The target is a NIPSNAP family protein from an Acidobacteriota bacterium.

Target sequence: MVLLKISYHLRAHHVAEYDRVFAERTLPLIREHGFRFWGIWRTIVGDAQEYLELWEFDSIVDFDESWKRLMADPRLKSIFEITGPMVENENLSLFEPSLPGETVISMRRE

Starting minibinder sequence: MYRFYLKYNKIMKNENSIEGKSLNSFDSLTTDDSLDTIEEAFKKTKHKKIVKDFVNHLRYLKSQGYTKRELKILFMAFLIDKV

All structures and binding changes described here are computed predictions, not measurements.

If the swap of Ile80 to Leu is engineered into the starting binder, the target is predicted to find it a tighter partner. Ile80, in binder helix 5, only grazes the target's Trp67, whereas leucine rests against it, probably because branching farther from the backbone brings its methyl groups to the ring. The target's Ile6 also trades contact with binder Met1 for binder Phe4. This candidate becomes the running best.

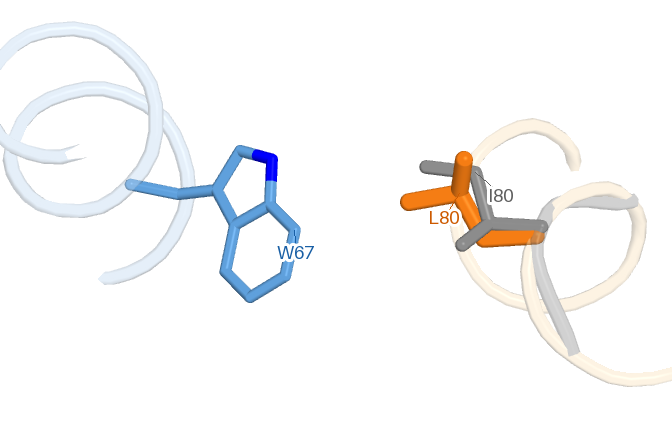
Ile80 to Leu beside target Trp67, with the old side chain gray, the new one orange and the target blue. These views use one predicted model apiece and draw its polar contacts as dashes; the description keeps to bonds found in a majority of the models.

In the Phe4 to Leu variant, the modelled bond with the target is about as strong as in the running best. Phe4, in binder helix 1, touches target Ile6, Trp67, Glu90, Asn91 and Leu92. Leucine keeps only Trp67 and Leu92, suggesting that these hydrophobic contacts supply most of what phenylalanine offers. The swap is not kept.

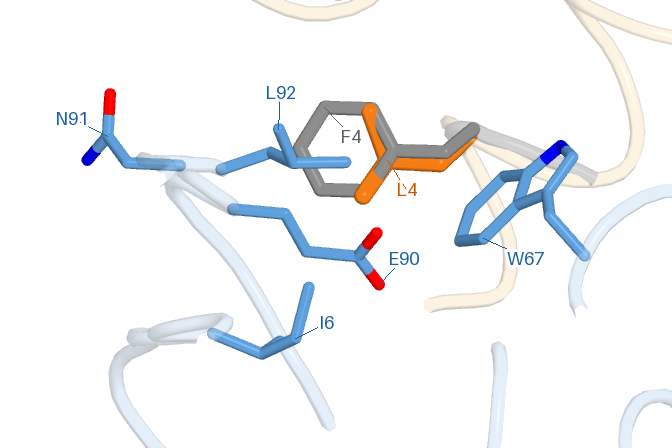
Phe4 to Leu among target Ile6, Trp67, Glu90, Asn91 and Leu92.

With Asp81 swapped to Pro, the binder is expected to bind far worse. Asp81 lies against target Leu92 and hydrogen-bonds to its backbone, while proline makes no lasting target contact. Proline cannot form that bond and may distort helix 5. Contacts also shift elsewhere: binder Phe78 meets target Leu4 and Phe63, and binder Phe4 leaves target Ile6 and Trp67.

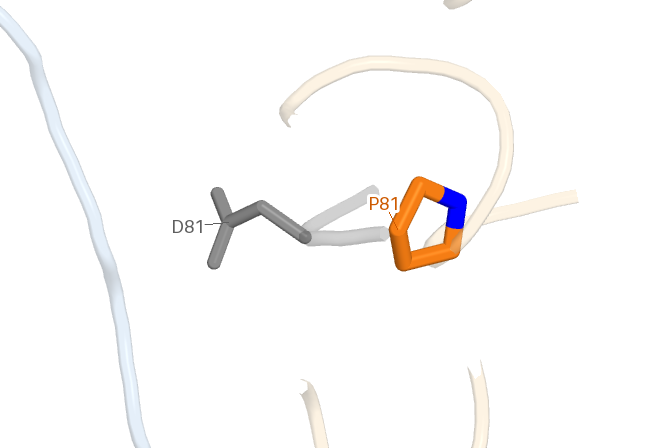
Asp81 to Pro, with the old binder laid onto the new pose and no target residue near enough to draw.

If Phe4 to His and Tyr8 to Trp are introduced together, the target is predicted to hold the binder more tightly. His4 keeps phenylalanine's contacts except target Ile6. Trp8 retains tyrosine's contacts with target Trp67 and Met71 and adds Lys68, plausibly because its larger ring covers more of that helix. Neither swap can be credited alone, and both enter the running best.

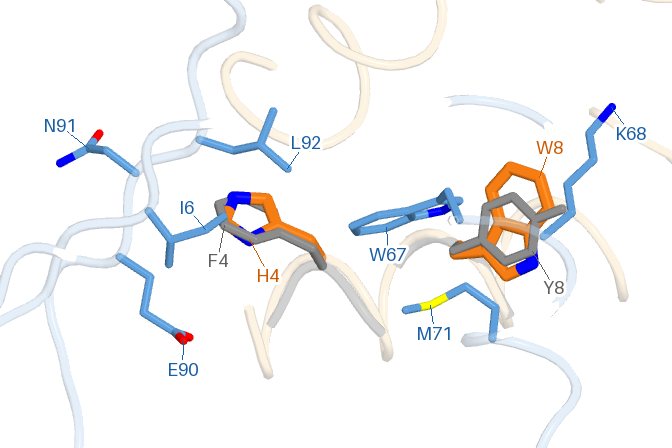
Phe4 to His and Tyr8 to Trp, with target Ile6, Trp67, Lys68, Met71, Glu90, Asn91 and Leu92.

In the Tyr2 to Leu variant, predicted binding is weaker than in the running best. Either residue touches target Phe80 and Gly84 and hydrogen-bonds through its backbone to target Glu90. The contacts do not explain the loss, although a flat ring may cover this patch better than a branched chain.

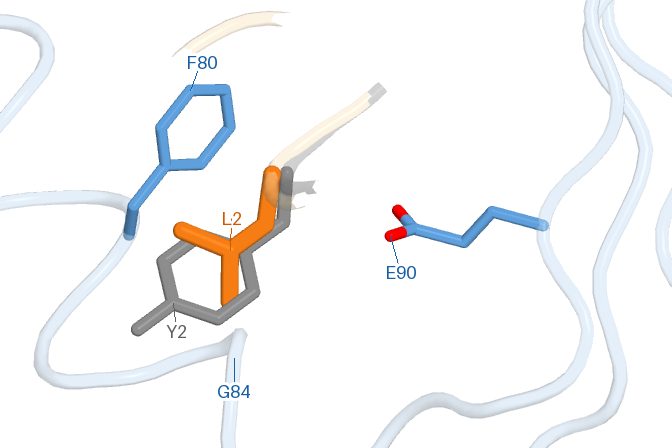
Tyr2 to Leu near target Phe80, Gly84 and Glu90.

With Glu70 to Leu in place, the binder is expected to bind worse. Leucine still meets target Ile60, as glutamate does, but binder Ile73 loses its contact with target Val61. A hydrophobic neighbour on the target is apparently not reason enough to make this position hydrophobic.

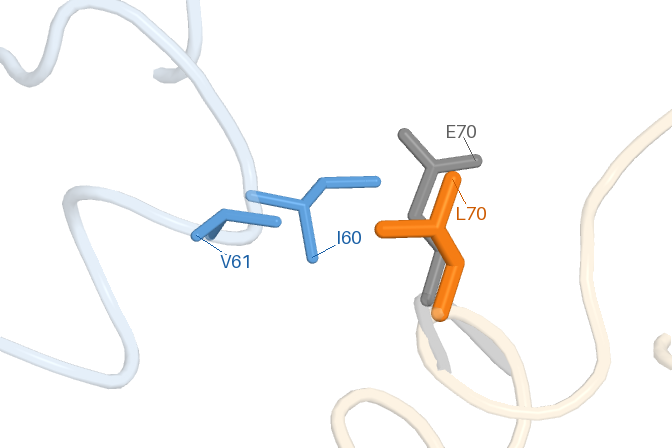
Glu70 to Leu beside target Ile60 and Val61.

If His4 to Tyr is built into the binder, the target is predicted to find it a looser partner. Tyrosine keeps histidine's contacts with target Trp67, Glu90, Asn91 and Leu92 and adds hydrogen bonds to the target backbone from Glu90 to Leu92. Binder Arg3, however, no longer rests against Glu90. Accommodating the longer side chain may cost more than the new bonds return.

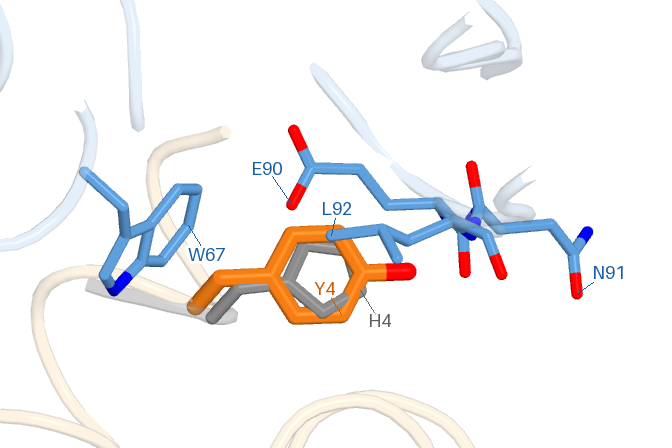
His4 to Tyr among target Trp67, Glu90, Asn91 and Leu92.

In the Glu70 to Gly variant, the computed bond with the target is far weaker than in the running best. Glutamate leans on target Ile60, which glycine scarcely reaches. Removing the side chain probably costs both that packing and some stability in helix 5, since glycine favors helices poorly.

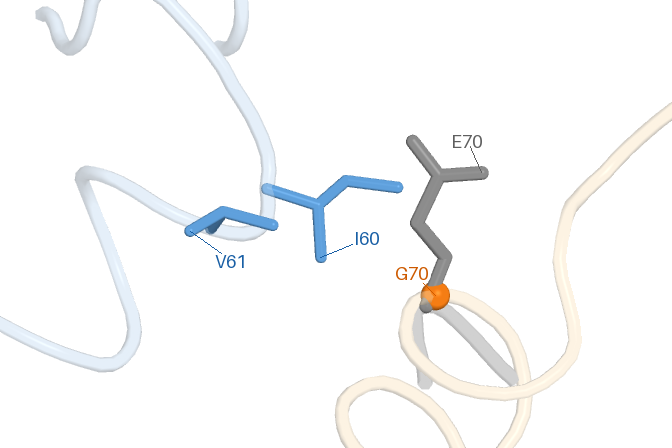
Glu70 to Gly beside target Ile60 and Val61.

With Met1 to Trp and Ile73 to Arg in place, the binder is predicted to bind far worse. Trp1 keeps methionine's contacts with target Ile6, Trp67, Leu70 and Phe80, reaches target Ile30, Phe35 and Trp55, and hydrogen-bonds to target Glu53. Arg73 exchanges target Val61 for Trp67 and forms a salt bridge with target Asp64. Binder Arg3 loses its hydrogen bond to the backbone of target Glu90. The larger side chains may crowd the interface, but this candidate cannot separate their effects.

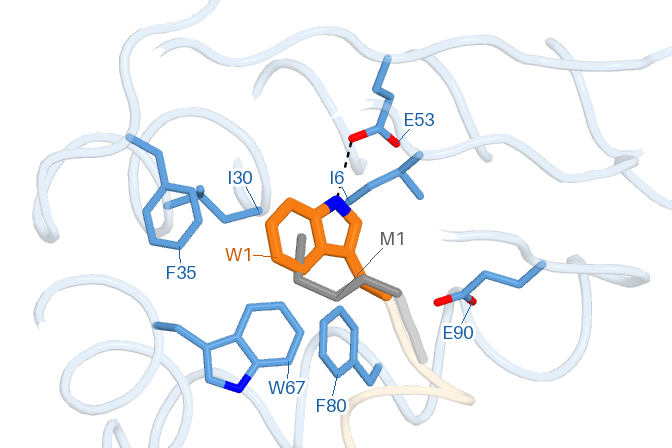
Met1 to Trp among target Ile6, Ile30, Phe35, Glu53, Trp67, Phe80 and Glu90.

If Glu70 to Arg and Ala77 to Gly are made together, the target is expected to find the binder a much looser partner. Arg70 only brushes target Ile60, and Gly77 loses alanine's faint contact with target Leu92 and Leu94. Binder Tyr66 also leaves Ile60, and binder Asp81 leaves target Asn91. The charge reversal, a more flexible helix or both could be responsible.

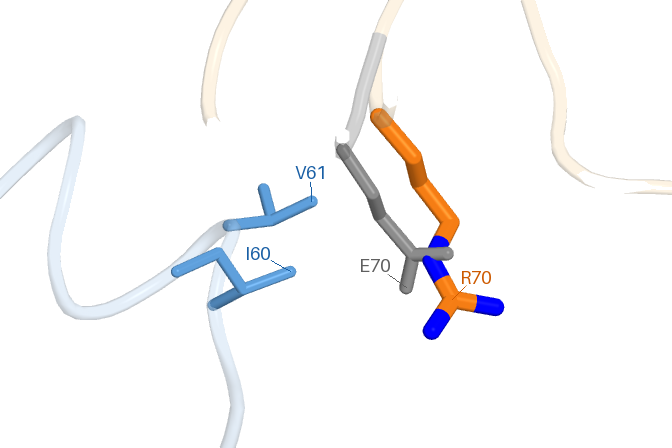
Glu70 to Arg beside target Ile60 and Val61.

In the Thr31 to Ile variant, the modelled bond with the target is stronger than in the running best. The position lies in binder helix 3, and neither residue makes sustained contact with the target, so the contacts do not explain the gain. An effect on the binder's own fold is possible. The swap is carried forward.

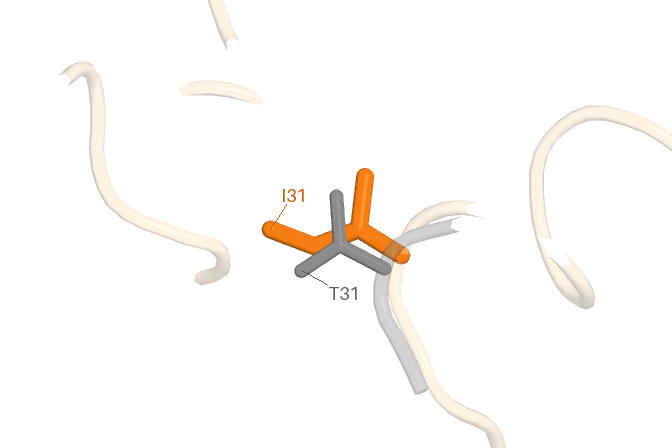
Thr31 to Ile, with no target residue near enough to draw.

With Arg3 to Glu and Leu80 to Phe in place, the binder is expected to bind far worse. Glu3 keeps its own backbone hydrogen bond to target Glu90, but loses arginine's bond to that residue's backbone and brings negative charges together. Phe80 stays on target Trp67 and adds Leu92, while binder Tyr5 and Trp8 lose target Lys77 and Lys68, respectively. Charge repulsion is a plausible cause, though the bulkier Phe80 may contribute.

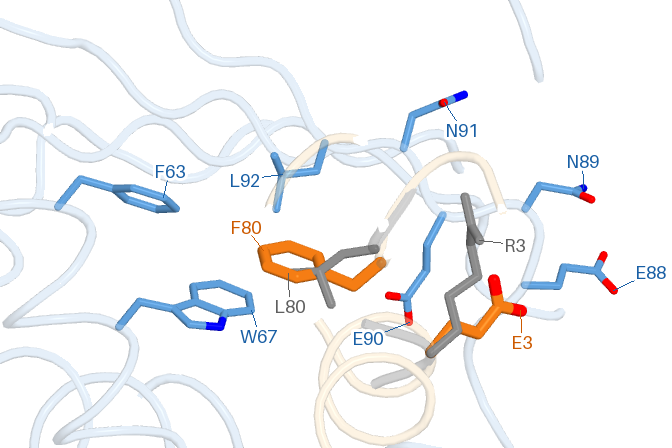
Arg3 to Glu and Leu80 to Phe, with target Phe63, Trp67 and Glu88 through Leu92.

If Ile73 to Met and Leu80 to Trp are engineered in, the target is predicted to hold the binder far more loosely. In the running best, Ile73 sits against target Ile60, Val61, Phe63 and Asp64, and Leu80 against target Trp67. This candidate cannot be placed reliably on the target, so there are no new contacts to interpret and neither swap can be singled out.

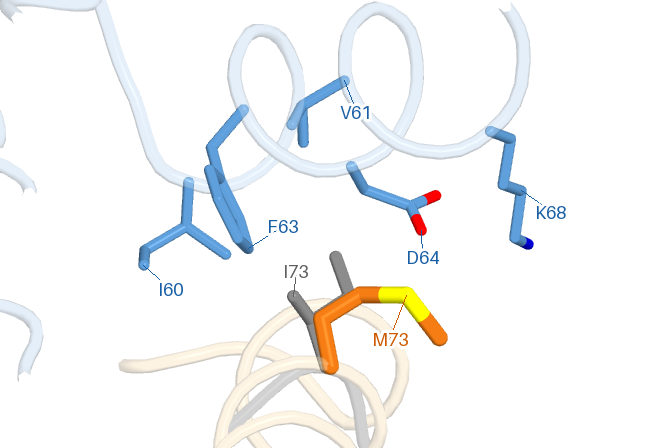
Ile73 to Met, with target Ile60, Val61, Phe63, Asp64 and Lys68.

In the variant combining Trp8 to Arg and Met76 to Tyr, computed binding is far weaker than in the running best. Arg8 touches target Met71 and hydrogen-bonds to its backbone, but gives up tryptophan's contacts with target Trp67 and Lys68. Met76 skims target Phe63, Asp64 and Trp67, and Tyr76 skims only Trp67. Binder His4 also loses target Glu90 and Asn91. Removing the broad ring at position 8 may matter, but its effect is not isolated.

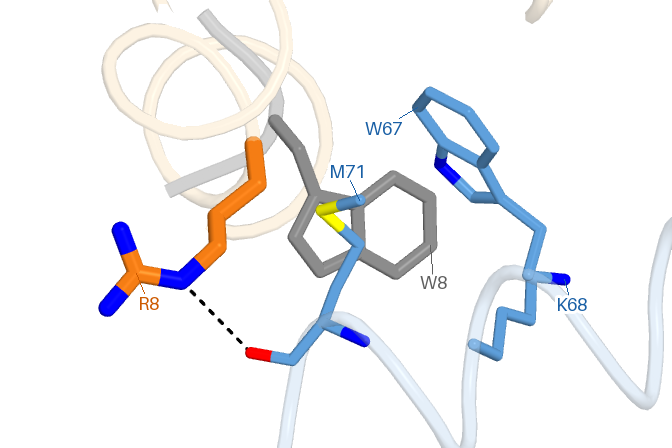
Trp8 to Arg beside target Trp67, Lys68 and Met71.

With Met1 swapped to Tyr, the binder is predicted to bind far worse. Tyrosine keeps methionine's contacts with target Ile6, Trp67 and Phe80, adds Ile30, and hydrogen-bonds to target Glu53 and Trp55. Binder Tyr5 loses target Lys77. As in the Trp1 candidate, added contacts accompany a poorer result, suggesting that this largely hydrophobic pocket suits a slim, flexible chain better than a rigid ring.

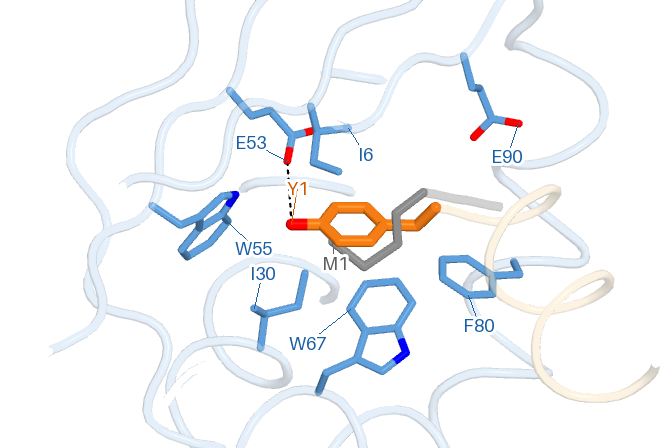
Met1 to Tyr among target Ile6, Ile30, Glu53, Trp55, Trp67, Phe80 and Glu90.

If Ile73 to Thr is introduced, the target is expected to find the binder an essentially unchanged partner. Threonine keeps target Ile60, Phe63 and Asp64, loses Val61 and adds a hydrogen bond to Asp64. Like isoleucine, it branches at the beta carbon, which may preserve the fit while the new bond offsets the lost packing. The running best retains Ile73.

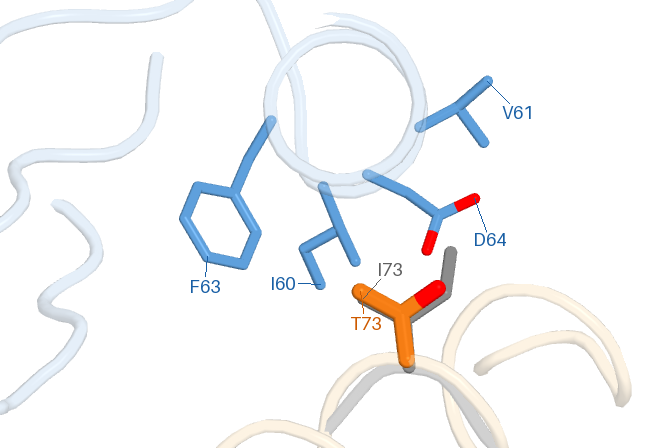
Ile73 to Thr against target Ile60, Val61, Phe63 and Asp64.

In the Glu70 to Phe variant, the predicted bond with the target is far weaker than in the running best. Phenylalanine still touches target Ile60, but binder Tyr66 loses both its contact with Ile60 and its hydrogen bond to target Glu96. The ring may displace Tyr66. Together with the other swaps here, this suggests that glutamate is well suited to meeting Ile60 without disturbing its neighbours.

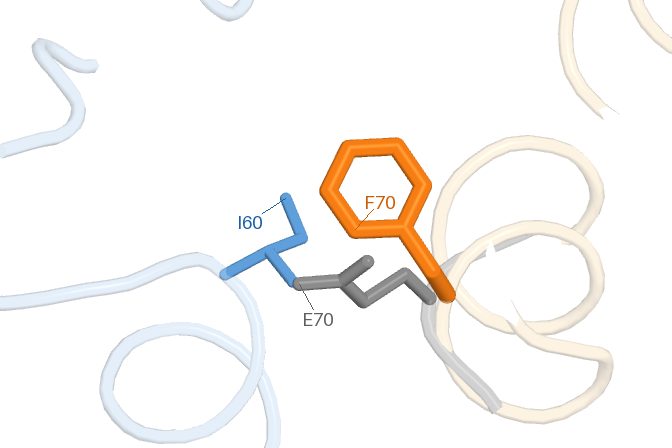
Glu70 to Phe beside target Ile60.

With Ile73 to Tyr in place, the binder is expected to bind far worse. Tyrosine keeps target Ile60, Val61 and Asp64 and hydrogen-bonds to Asp64, but loses Phe63. Threonine bonds to the same residue without penalty, so the likelier problem is a ring too large for the space isoleucine occupies.

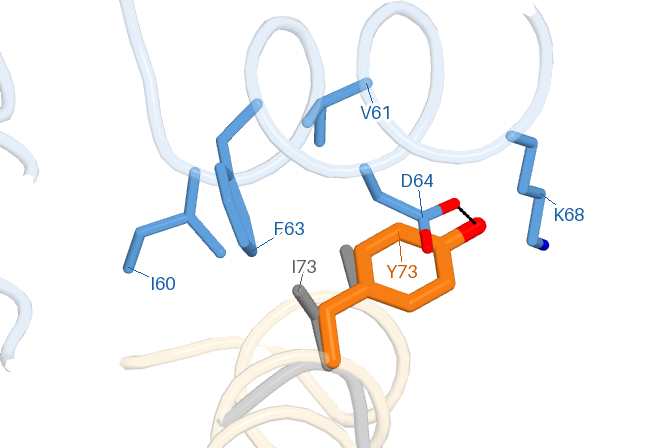
Ile73 to Tyr, with target Ile60, Val61, Phe63, Asp64 and Lys68.

If Ile73 to Met is made alone, the target is predicted to find the binder a far looser partner. Methionine keeps target Ile60, Phe63 and Asp64 but loses Val61. Binder Arg69 gains a salt bridge with target Asp64, and binder Met1 loses target Ile6. Because threonine also gives up Val61, that loss is an insufficient explanation, and a preference for a compact, beta-branched shape fits the series better.

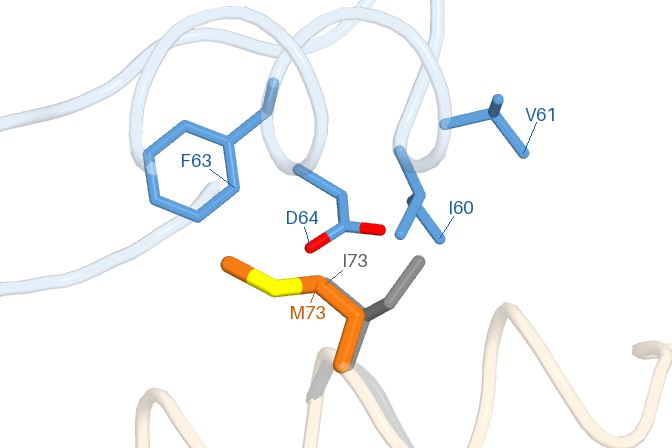
Ile73 to Met, with target Ile60, Val61, Phe63 and Asp64.

The best design overall carries Ile80 to Leu, Phe4 to His, Tyr8 to Trp and Thr31 to Ile. It is predicted to bind far better than the starting binder, and its interface is modelled with confidence.

Final sequence: MYRHYLKWNKIMKNENSIEGKSLNSFDSLTIDDSLDTIEEAFKKTKHKKIVKDFVNHLRYLKSQGYTKRELKILFMAFLLDKV

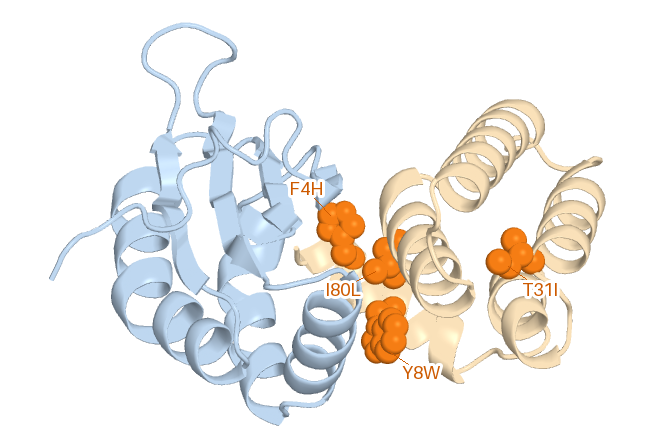
The whole final complex, with the target pale blue, the binder pale orange and side chains that differ from the start as orange spheres.

The predictions favor a binder that engages this target through its N-terminal segment and helix 5, both of which meet target Trp67. At the N terminus, they favor a flexible Met1 against target Ile6, Trp67 and Phe80, an aromatic Tyr2 over target Phe80 and Gly84, and Arg3 beside target Glu90, although the evidence for arginine comes from a paired swap. His4 and Trp8 are favored as a pair, and binder Tyr5, never varied, covers target Met71, Leu76, Lys77 and Phe80.

Along helix 5, the predictions favor Glu70 against target Ile60, a compact isoleucine or threonine at position 73, Leu80 against target Trp67, and Asp81 bonded to the backbone of target Leu92. Binder Tyr66 and Arg69, also never varied, add polar links to target Glu96 and Glu65, and isoleucine is preferred to threonine at binder position 31, away from the interface. In the binder, the predictions argue against large rings at position 1, tyrosine in place of His4, hydrophobic residues or glycine at 70, long or bulky side chains at 73, proline at 81 and, less certainly, a negative charge at 3. Extra hydrogen bonds from a larger side chain do not by themselves improve predicted binding.